# Mutating a nanobody against Immunity protein 51

The target is Immunity protein 51: MTEAIDHADLAPLSLFDTSPGNYSLILSDNHFAEAADLFEAAGQEVSGYCWDAVAHTAVRVHAPELADRIGGFDPEAGMMCVYGNDEAALRELGLILSGAFHDRAKLAALIEVTDPGDWD

The starting nanobody, numbered sequentially along its chain: QVQLQESGGGLVQAGGSLRLSCAASGNTSNIVLSGWYRQAPGKEREFVAGILRSGGTFYADSVKGRFTISRDNAKNTVYLQMNSLKPEDTAVYYCAVYDLELLYNSDDDAYWGQGTQVTVSS

Folding the sequences together gives this model.
């Protein structure tokens, strides 16, 4: 893991360069409690997999052009992770997810429109 | 387009109750979340309560246990039952709905009602 490139405007998400030309956007479990009730309202126990589902939804709903610019999704129970070689694409997704993190109604709306299959 | 009309505001003594209504008209088939916000003089608008299309509810900490959001789908109307009212609840209350088309816009906002005044006197 390398040092974060710039994360102040992406908080609480972090964007790292993991090797030359490769980047990861993450959200760690120390930030999961704040939205736990919104996920619970939708029948989900908050986790990195839950935030991964929201990230897929955010791409589909807000920025579908990013789908071809993201390398992949690699969530764990304790961490959401989206990776790729296009820093600007990951930064744009990070800004969208940061915005949703700080706007309970927007996050709740993304959760509500998440495809049911993405929770599993 | 969705149009929202709030009603039920007014003046009430502390400890009292009010029930706000928000009737939605227009193309309501894409609404995924309905909610209430409030704005007191000199303060920013703040979230109060929300109800998901799927029926789940969530609340701001300041109103939990006192306020209840509910919905009547046949009437396309969302309600906010406000009990144990305090002077701090005095604000203009706004109904808001989020729909799929607005979610696809990076600058999107909800559809908003005009607001209804709630005043809680001591």
């Amino acid at each position: 893991m390398t040092e974060a490139i710039d994360h102040a405007d992406l908080a609480p998400l972090s964007l790292f360069d993991t090797s030359p030309g490769n980047y990861s956007l993450i959200l760690s479990d120390n930030h999961f409690a704040e939205a736990a009730d919104l996920f619970e309202a939708a029948g989900q126990e908050v986790s990195g997999y839950c935030w991964d589902a929201v990230a897929h939804t955010a791409v589909r709903v807000h920025a579908p052009e990013l789908a071809d610019r993201i390398g992949g999704f690699d969530p764990e129970a304790g961490m959401m992770c989206v990776y790729g070689n296009d820093e600007a694409a990951l930064r744009e997704l990070g800004l969208i997810l940061s915005g949703a993190f700080h706007d309970r109604a927007k996050l709740a709306a993304l959760i509500e429109v998440t495809d049911p299959g993405d929770w599993d | 387009q969705v149009q929202l009309q709030e009603s039920g505001g007014g003046l009430v003594q502390a400890g009292g109750s009010l029930r706000l209504s928000c009737a939605a008209s227009g193309n309501t088939s894409n609404i995924v979340l309905s909610g209430w916000y409030r704005q007191a003089p000199g303060k920013e608008r703040e979230f109060v309560a929300g109800i998901l299309r799927s029926g789940g509810t969530f609340y701001a900490d300041s109103v939990k246990g006192r306020f209840t959001i509910s919905r009547d789908n046949a009437k396309n109307t969302v309600y906010l039952q406000m009990n144990s009212l305090k002077p701090e609840d005095t604000a203009v209350y706004y109904c808001a709905v989020y729909d799929l088309e607005l979610l696809y816009n990076s600058d999107d906002d909800a559809y908003w009602g005009q607001g209804t005044q709630v005043t809680v006197s001591s």

All structures and binding outcomes here are predicted by computer; none has been measured.

## Round 1: V32F/L52A

The nanobody's Val32, in CDR1, rests against target Val113, while Leu52 in CDR2 contacts the target's helical residues Ala41, Ala42, Ala108 and Glu112. With both mutated, computed binding drops sharply, and the starting design remains the parent sequence.

No reliable complex is predicted. Phenylalanine may crowd the surface and alanine may leave a hollow, but their effects cannot be separated.

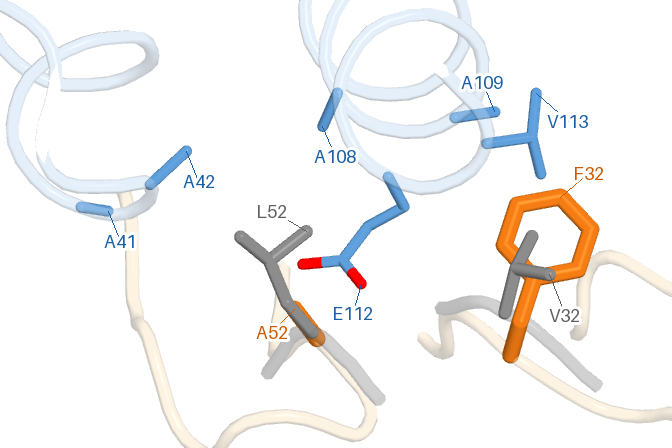
V32F/L52A near target Ala41, Ala42, Glu112 and Val113, with old side chains gray, new ones orange and target residues blue. Throughout, dashed lines are the polar contacts of just the one model drawn; the text counts only contacts that most of the models share.

## Round 2: L33I/T57I

Leu33 in CDR1 lies across target Ala105 and Ala109, and Thr57 in CDR2 only grazes target Ala41. Changing both to isoleucine is expected to hurt.

Ile33 shifts to Ala108 and Ala109, and the binder's Leu52 loses target Ala42. Slightly different seating on the helices could be responsible, though either mutation might cause it.

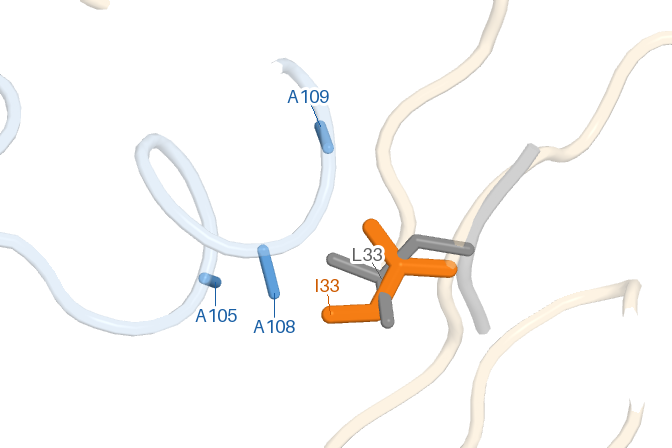
L33I beside target Ala105, Ala108 and Ala109.

## Round 3: Y98F/Y104D

Both tyrosines belong to CDR3: Tyr98 meets target Ala105 and Ala109, and Tyr104 leans on target Val61. The pair is predicted to be neutral and is not kept.

Phe98 retains Ala105, while Asp104 merely brushes target His62. Apparently neither the hydroxyl at 98 nor the ring at 104 is essential.

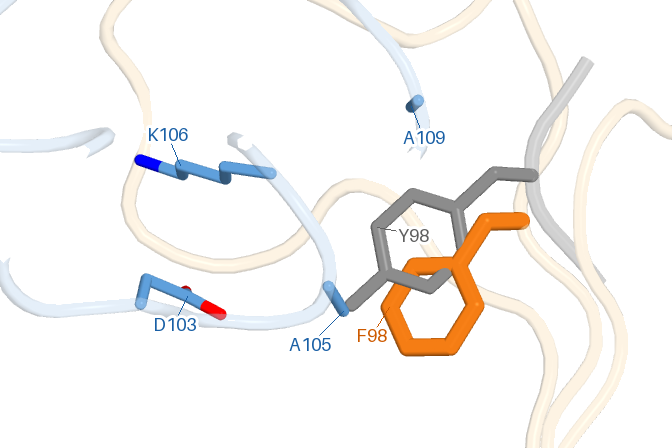
Y98F with target Asp103, Ala105, Lys106 and Ala109.

## Round 4: Y59F/Y104L

Tyr59 in CDR2 just reaches target Arg104, and the binder's Tyr104 sits against target Val61. Computed binding stays about level, so the parent sequence stands.

Leu104 preserves the Val61 contact, and Phe59 skims target Asp37 and Arg104. Leucine seems able to supply the same nonpolar contact as the ring.

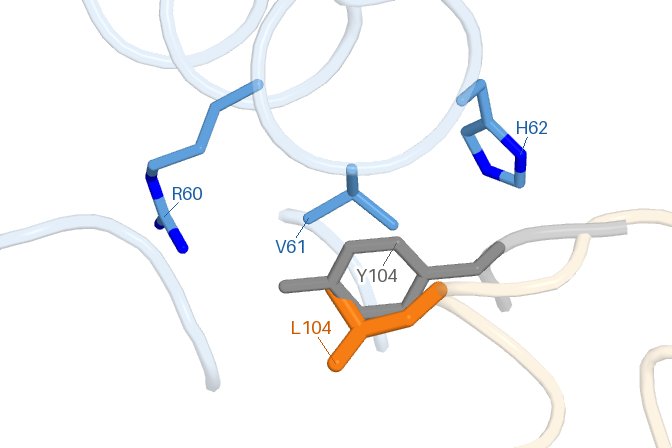
Y104L next to target Arg60, Val61 and His62.

## Round 5: G56D/Y104K

Charges replace CDR2's Gly56, which lightly touches target Ala41, and Tyr104, the partner of target Val61. The result is expected to be a weaker binder.

Lys104 makes only glancing contact with Val61 and His62. Binder Val32 and Phe58 gain contacts, but Leu52 comes away from target Ala41 and Ala42. Losing the flexible glycine may distort CDR2, although the lysine could also contribute.

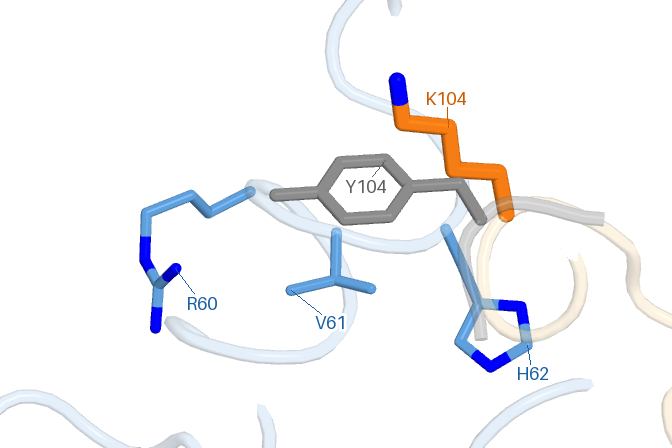
Y104K near target Arg60, Val61 and His62.

## Round 6: R53S/D109Y

Arg53 in CDR2 lies along target Glu112 and hydrogen-bonds to it through the backbone. Asp109 in CDR3 has no lasting target contact. Computed binding goes up, and this variant becomes the parent sequence.

Ser53 keeps the backbone bond and adds one from its hydroxyl, while Tyr109 finds no steady partner. A short donor suits a nearby carboxylate, making serine the likelier contributor, though it is not tested alone.

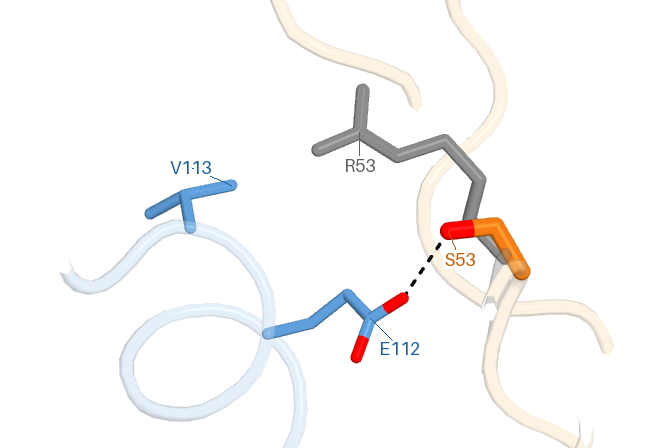
R53S beside target Glu112 and Val113.

## Round 7: L52R/Y59F

Leu52 nestles among target Ala41, Ala42, Ala108 and Glu112, and Tyr59's backbone now bonds to target Arg104. This combination is predicted to be strongly deleterious.

The complex cannot be modelled with confidence. Since Y59F is tolerated in round 4, suspicion falls on arginine, whose long, charged side chain would fit poorly among alanines.

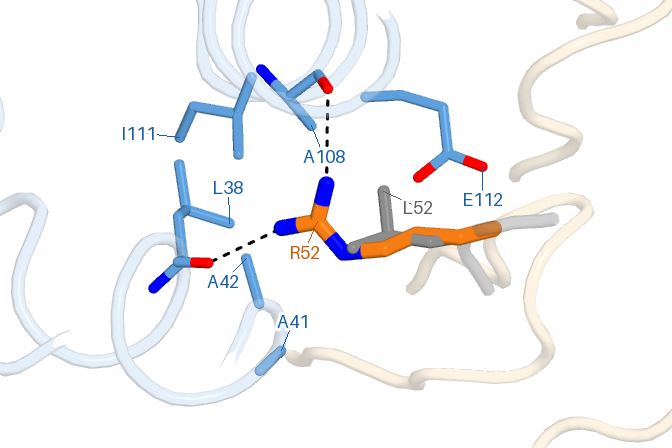
L52R amid target Leu38, Ala41, Ala42, Ala108 and Glu112.

## Round 8: F58L/Y59H

In CDR2, Phe58 covers target Leu38 and Ala108, next to Tyr59's backbone bond with target Arg104. Replacing both is computed to be unfavorable.

Leu58 holds only Leu38, and His59 has no stable contact. Despite new contacts elsewhere, Leu52 loses target Ala41 and Ala42, and Ser53 loses its backbone bond to Glu112. A broad ring at 58 may help seat the whole loop.

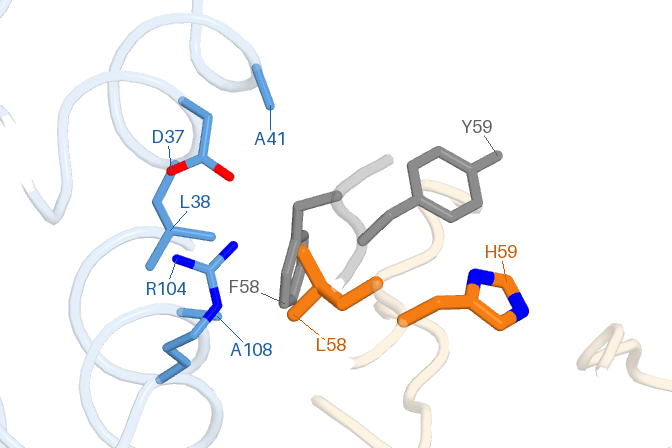
F58L/Y59H with target Asp37, Leu38, Arg104 and Ala108.

## Round 9: T57A/F58Y

Thr57, at the edge of target Ala41, shrinks, while Phe58, on target Leu38 and Ala108, acquires a hydroxyl. Computed binding goes down.

Tyr58 keeps those contacts and adds Ala41, but the binder's Ser54 loses its hydrogen bonds to target Glu112. That loss plausibly outweighs the extra packing; which mutation causes it is unclear.

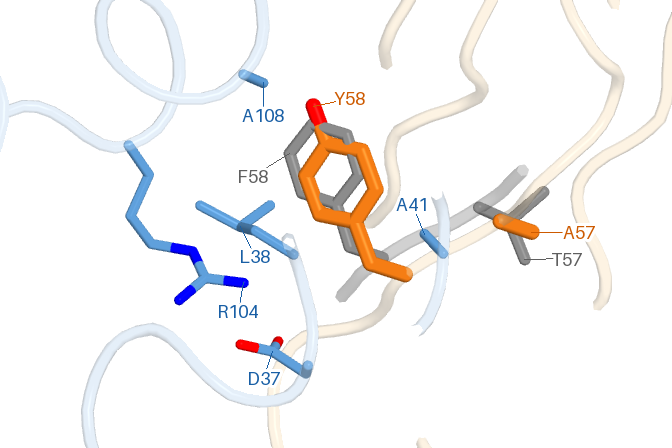
T57A/F58Y near target Leu38, Ala41 and Ala108.

## Round 10: L33S/D108I

In the parent sequence, Leu33 contacts target Ala105, and CDR3's Asp108 lies near the similarly charged target Asp103. These mutations are expected to hurt considerably.

Ser33 scarcely reaches Ala105 and Ala109, Ile108 has no steady partner, and Ser53's backbone bond to target Glu112 disappears. Any relief from charge repulsion seems insufficient, perhaps because a small polar side chain covers the alanines poorly.

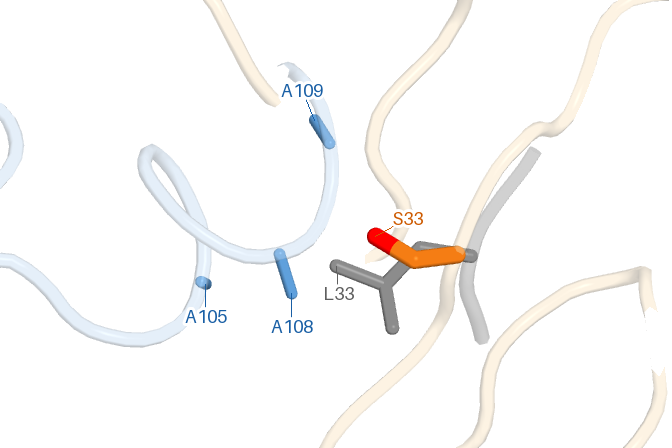
L33S facing target Ala105, Ala108 and Ala109.

## Round 11: L33Y/F58L

Leu33, against target Ala105, becomes aromatic, while Phe58, against target Leu38 and Ala108, gives up its ring. A much weaker binder is expected.

No dependable binding arrangement emerges, so contacts offer no explanation. F58L also features in round 8's predicted loss, and a bulky Tyr33 may compound the problem.

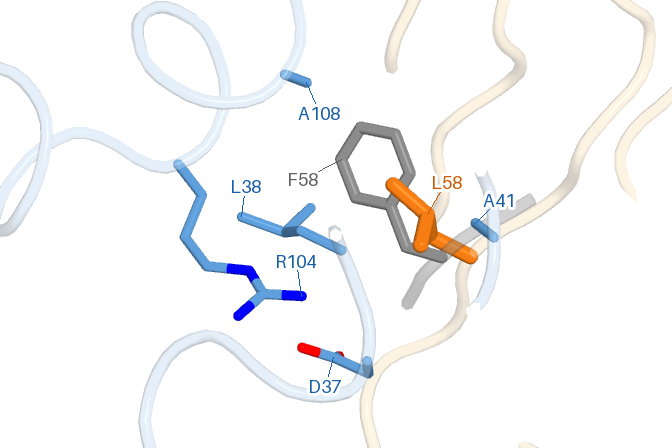
F58L beside target Leu38, Ala41 and Ala108.

## Round 12: V32R/L33Y

Larger side chains replace the CDR1 neighbors Val32 and Leu33, which touch target Val113 and Ala105 respectively. The change is predicted to be deleterious.

Arg32 moves onto target Glu112. Tyr33 contacts Ala105 and Ala108 and bonds to Glu112 through its backbone. Meanwhile, binder Ser54 loses its Glu112 bonds and Leu52 loses Ala108, suggesting that an enlarged CDR1 gains contacts at CDR2's expense.

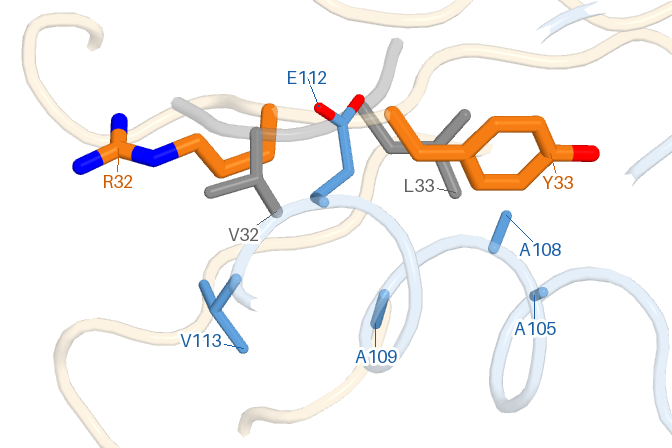
V32R/L33Y along target Ala105, Ala108, Glu112 and Val113.

## Round 13: V32K/Y104A

Val32 sits against target Val113, while Tyr104 contacts target Val61 and, in this parent sequence, hydrogen-bonds to target Arg60. Computed binding falls steeply.

Lys32 reaches Glu112 and Val113 without forming a salt bridge, and Ala104 hardly meets Val61. Given that Tyr104 proves replaceable in rounds 3 and 4, a poorly accommodated lysine is the likelier cause.

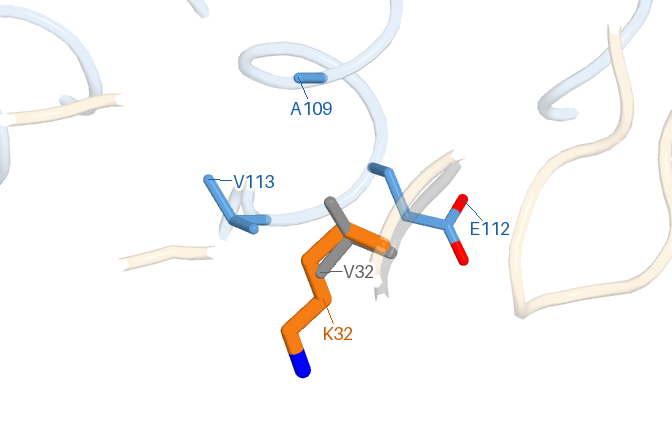
V32K next to target Ala109, Glu112 and Val113.

## Round 14: L33V/F58Y

Leu33, on target Ala105, is shortened, and Phe58, on target Leu38 and Ala108, again becomes tyrosine. The pair is computed to be favorable and joins the parent sequence.

Val33 settles on target Ala108 and Ala109, and Tyr58 extends its reach to Ala41. Unlike in round 9, Ser54 keeps its bonds to target Glu112. Compact valine may let the tyrosine fit without disturbing them, or retaining Thr57 may matter. Ile33 touches the same alanines in round 2, so those contacts alone cannot explain the gain.

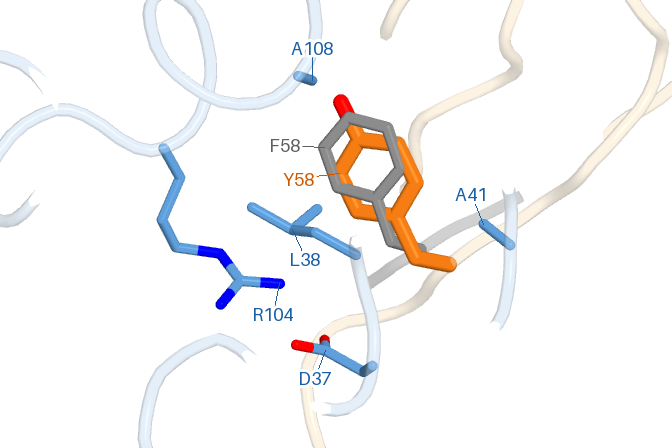
F58Y with target Asp37, Leu38, Ala41 and Ala108.

## Round 15: G56W/Y109I

Gly56 lies at the fringe of target Ala41, and the binder's Tyr109 now rests on target Lys106. Mutating them is computed to be highly unfavorable.

The prediction yields no trustworthy complex. As with aspartate in round 5, position 56 may lack the room or backbone geometry for a side chain, though the loss of Tyr109 could contribute.

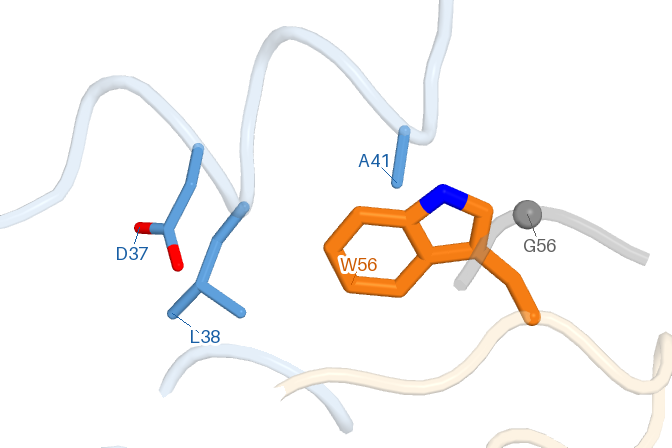
G56W near target Asp37, Leu38 and Ala41.

## Round 16: Y98S/L103F

Within CDR3, Tyr98 contacts target Ala105, and Leu103 fits against target Val61, His62 and Ala109. This variant is expected to bind more weakly.

Phe103 additionally reaches target Leu110 and Val113, but Ser98 only skims Ala105 and Ala109, and binder Val33 loses Ala109. Removing the ring at 98 may leave a gap that added bulk at 103 cannot offset.

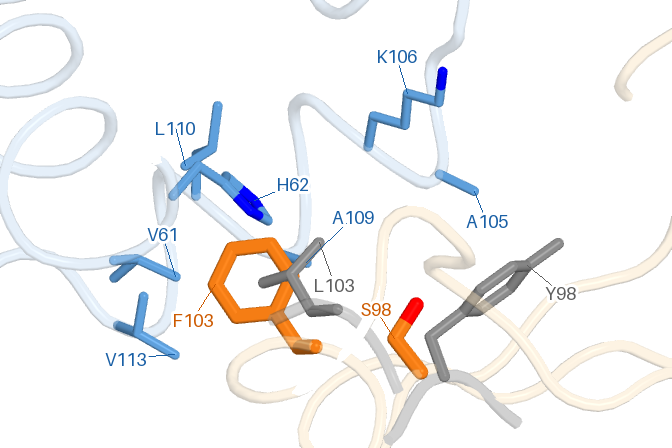
Y98S/L103F among target Val61, His62, Ala105, Ala109, Leu110 and Val113.

## Round 17: V32T/Y59F

Val32 now contacts target Ala109, Glu112 and Val113, whereas Tyr59 just brushes target Asp37. Computed binding goes down markedly.

Thr32 retains only Glu112, and binder Ser54 loses its hydrogen bonds to that glutamate. Threonine resembles valine in shape but swaps a methyl for a hydroxyl. With Y59F tolerated earlier, this suggests that position 32 needs to be nonpolar as well as compact.

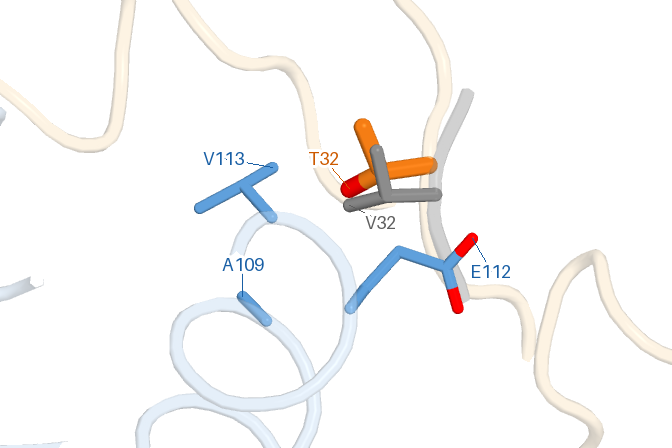
V32T beside target Ala109, Glu112 and Val113.

## Round 18: Y104I/Y109S

The CDR3 residues Tyr104 and Tyr109 lean on target Val61 and Lys106 respectively. Replacing them is predicted to be beneficial, and both mutations are kept.

Ile104 only grazes target Val61 and His62, Ser109 has no persistent contact, and binder Tyr98 loses Ala105. The contacts do not explain this improvement.

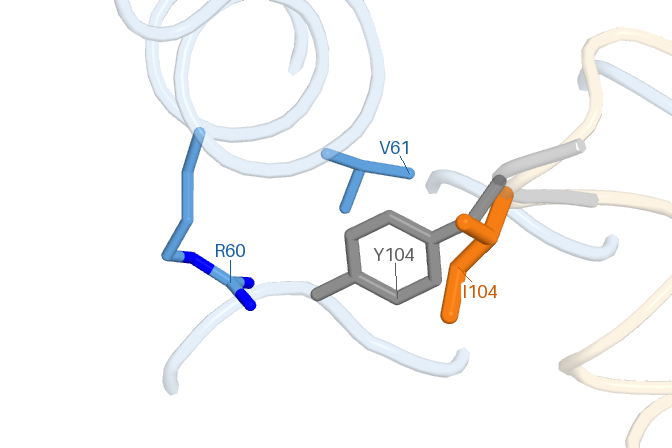
Y104I near target Arg60 and Val61.

## The resulting design

The best design overall comes from round 18: QVQLQESGGGLVQAGGSLRLSCAASGNTSNIVVSGWYRQAPGKEREFVAGILSSGGTYYADSVKGRFTISRDNAKNTVYLQMNSLKPEDTAVYYCAVYDLELLINSDDSAYWGQGTQVTVSS

It carries L33V/R53S/F58Y/Y104I/D109S and is expected to be a much stronger binder than the starting nanobody, with a confidently predicted interface.

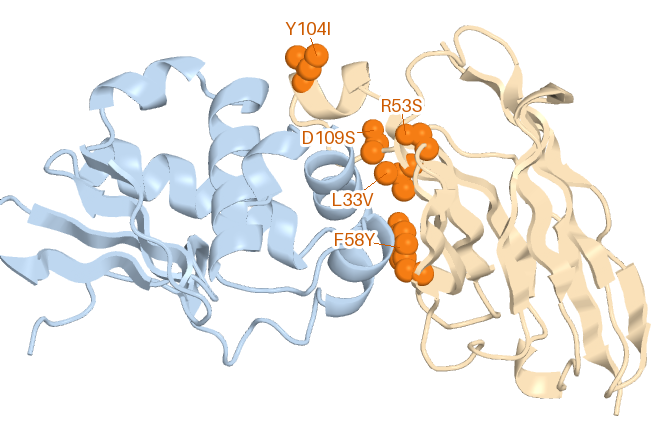
The whole final complex, with the target pale blue, the binder pale orange and side chains that differ from the start as orange spheres.

## What this target wants from a binder

The predictions favor close nonpolar packing on the target's alanine-rich helices. Compact valines suit binder positions 32 and 33, together covering target Ala108, Ala109 and Val113. Leucine at 52 spans target Ala41, Ala42 and Ala108, while an aromatic ring at 58 covers Leu38. In CDR3, a ring at 98 meets target Lys106 and Ala109, and Leu103 lies against Val61, Ala109, Leu110 and Val113.

The main polar anchor appears to be target Glu112, held by the backbones and hydroxyls of binder Ser53 and Ser54. Every variant that loses any of these bonds has lower computed binding, even with added contacts elsewhere. The final model also links binder Leu103 and Ser106 to target His62 by hydrogen bonds, and binder Asp108 to target Lys106 by a salt bridge. Binder positions 104 and 109 are more forgiving and need no aromatic ring.

Because the mutations come in pairs, individual lessons remain inferences. Still, the predictions argue against charge, polarity or bulk at 32, serine or tyrosine at 33, shrinking or charging 52, replacing Gly56, and removing the rings at 58 or 98.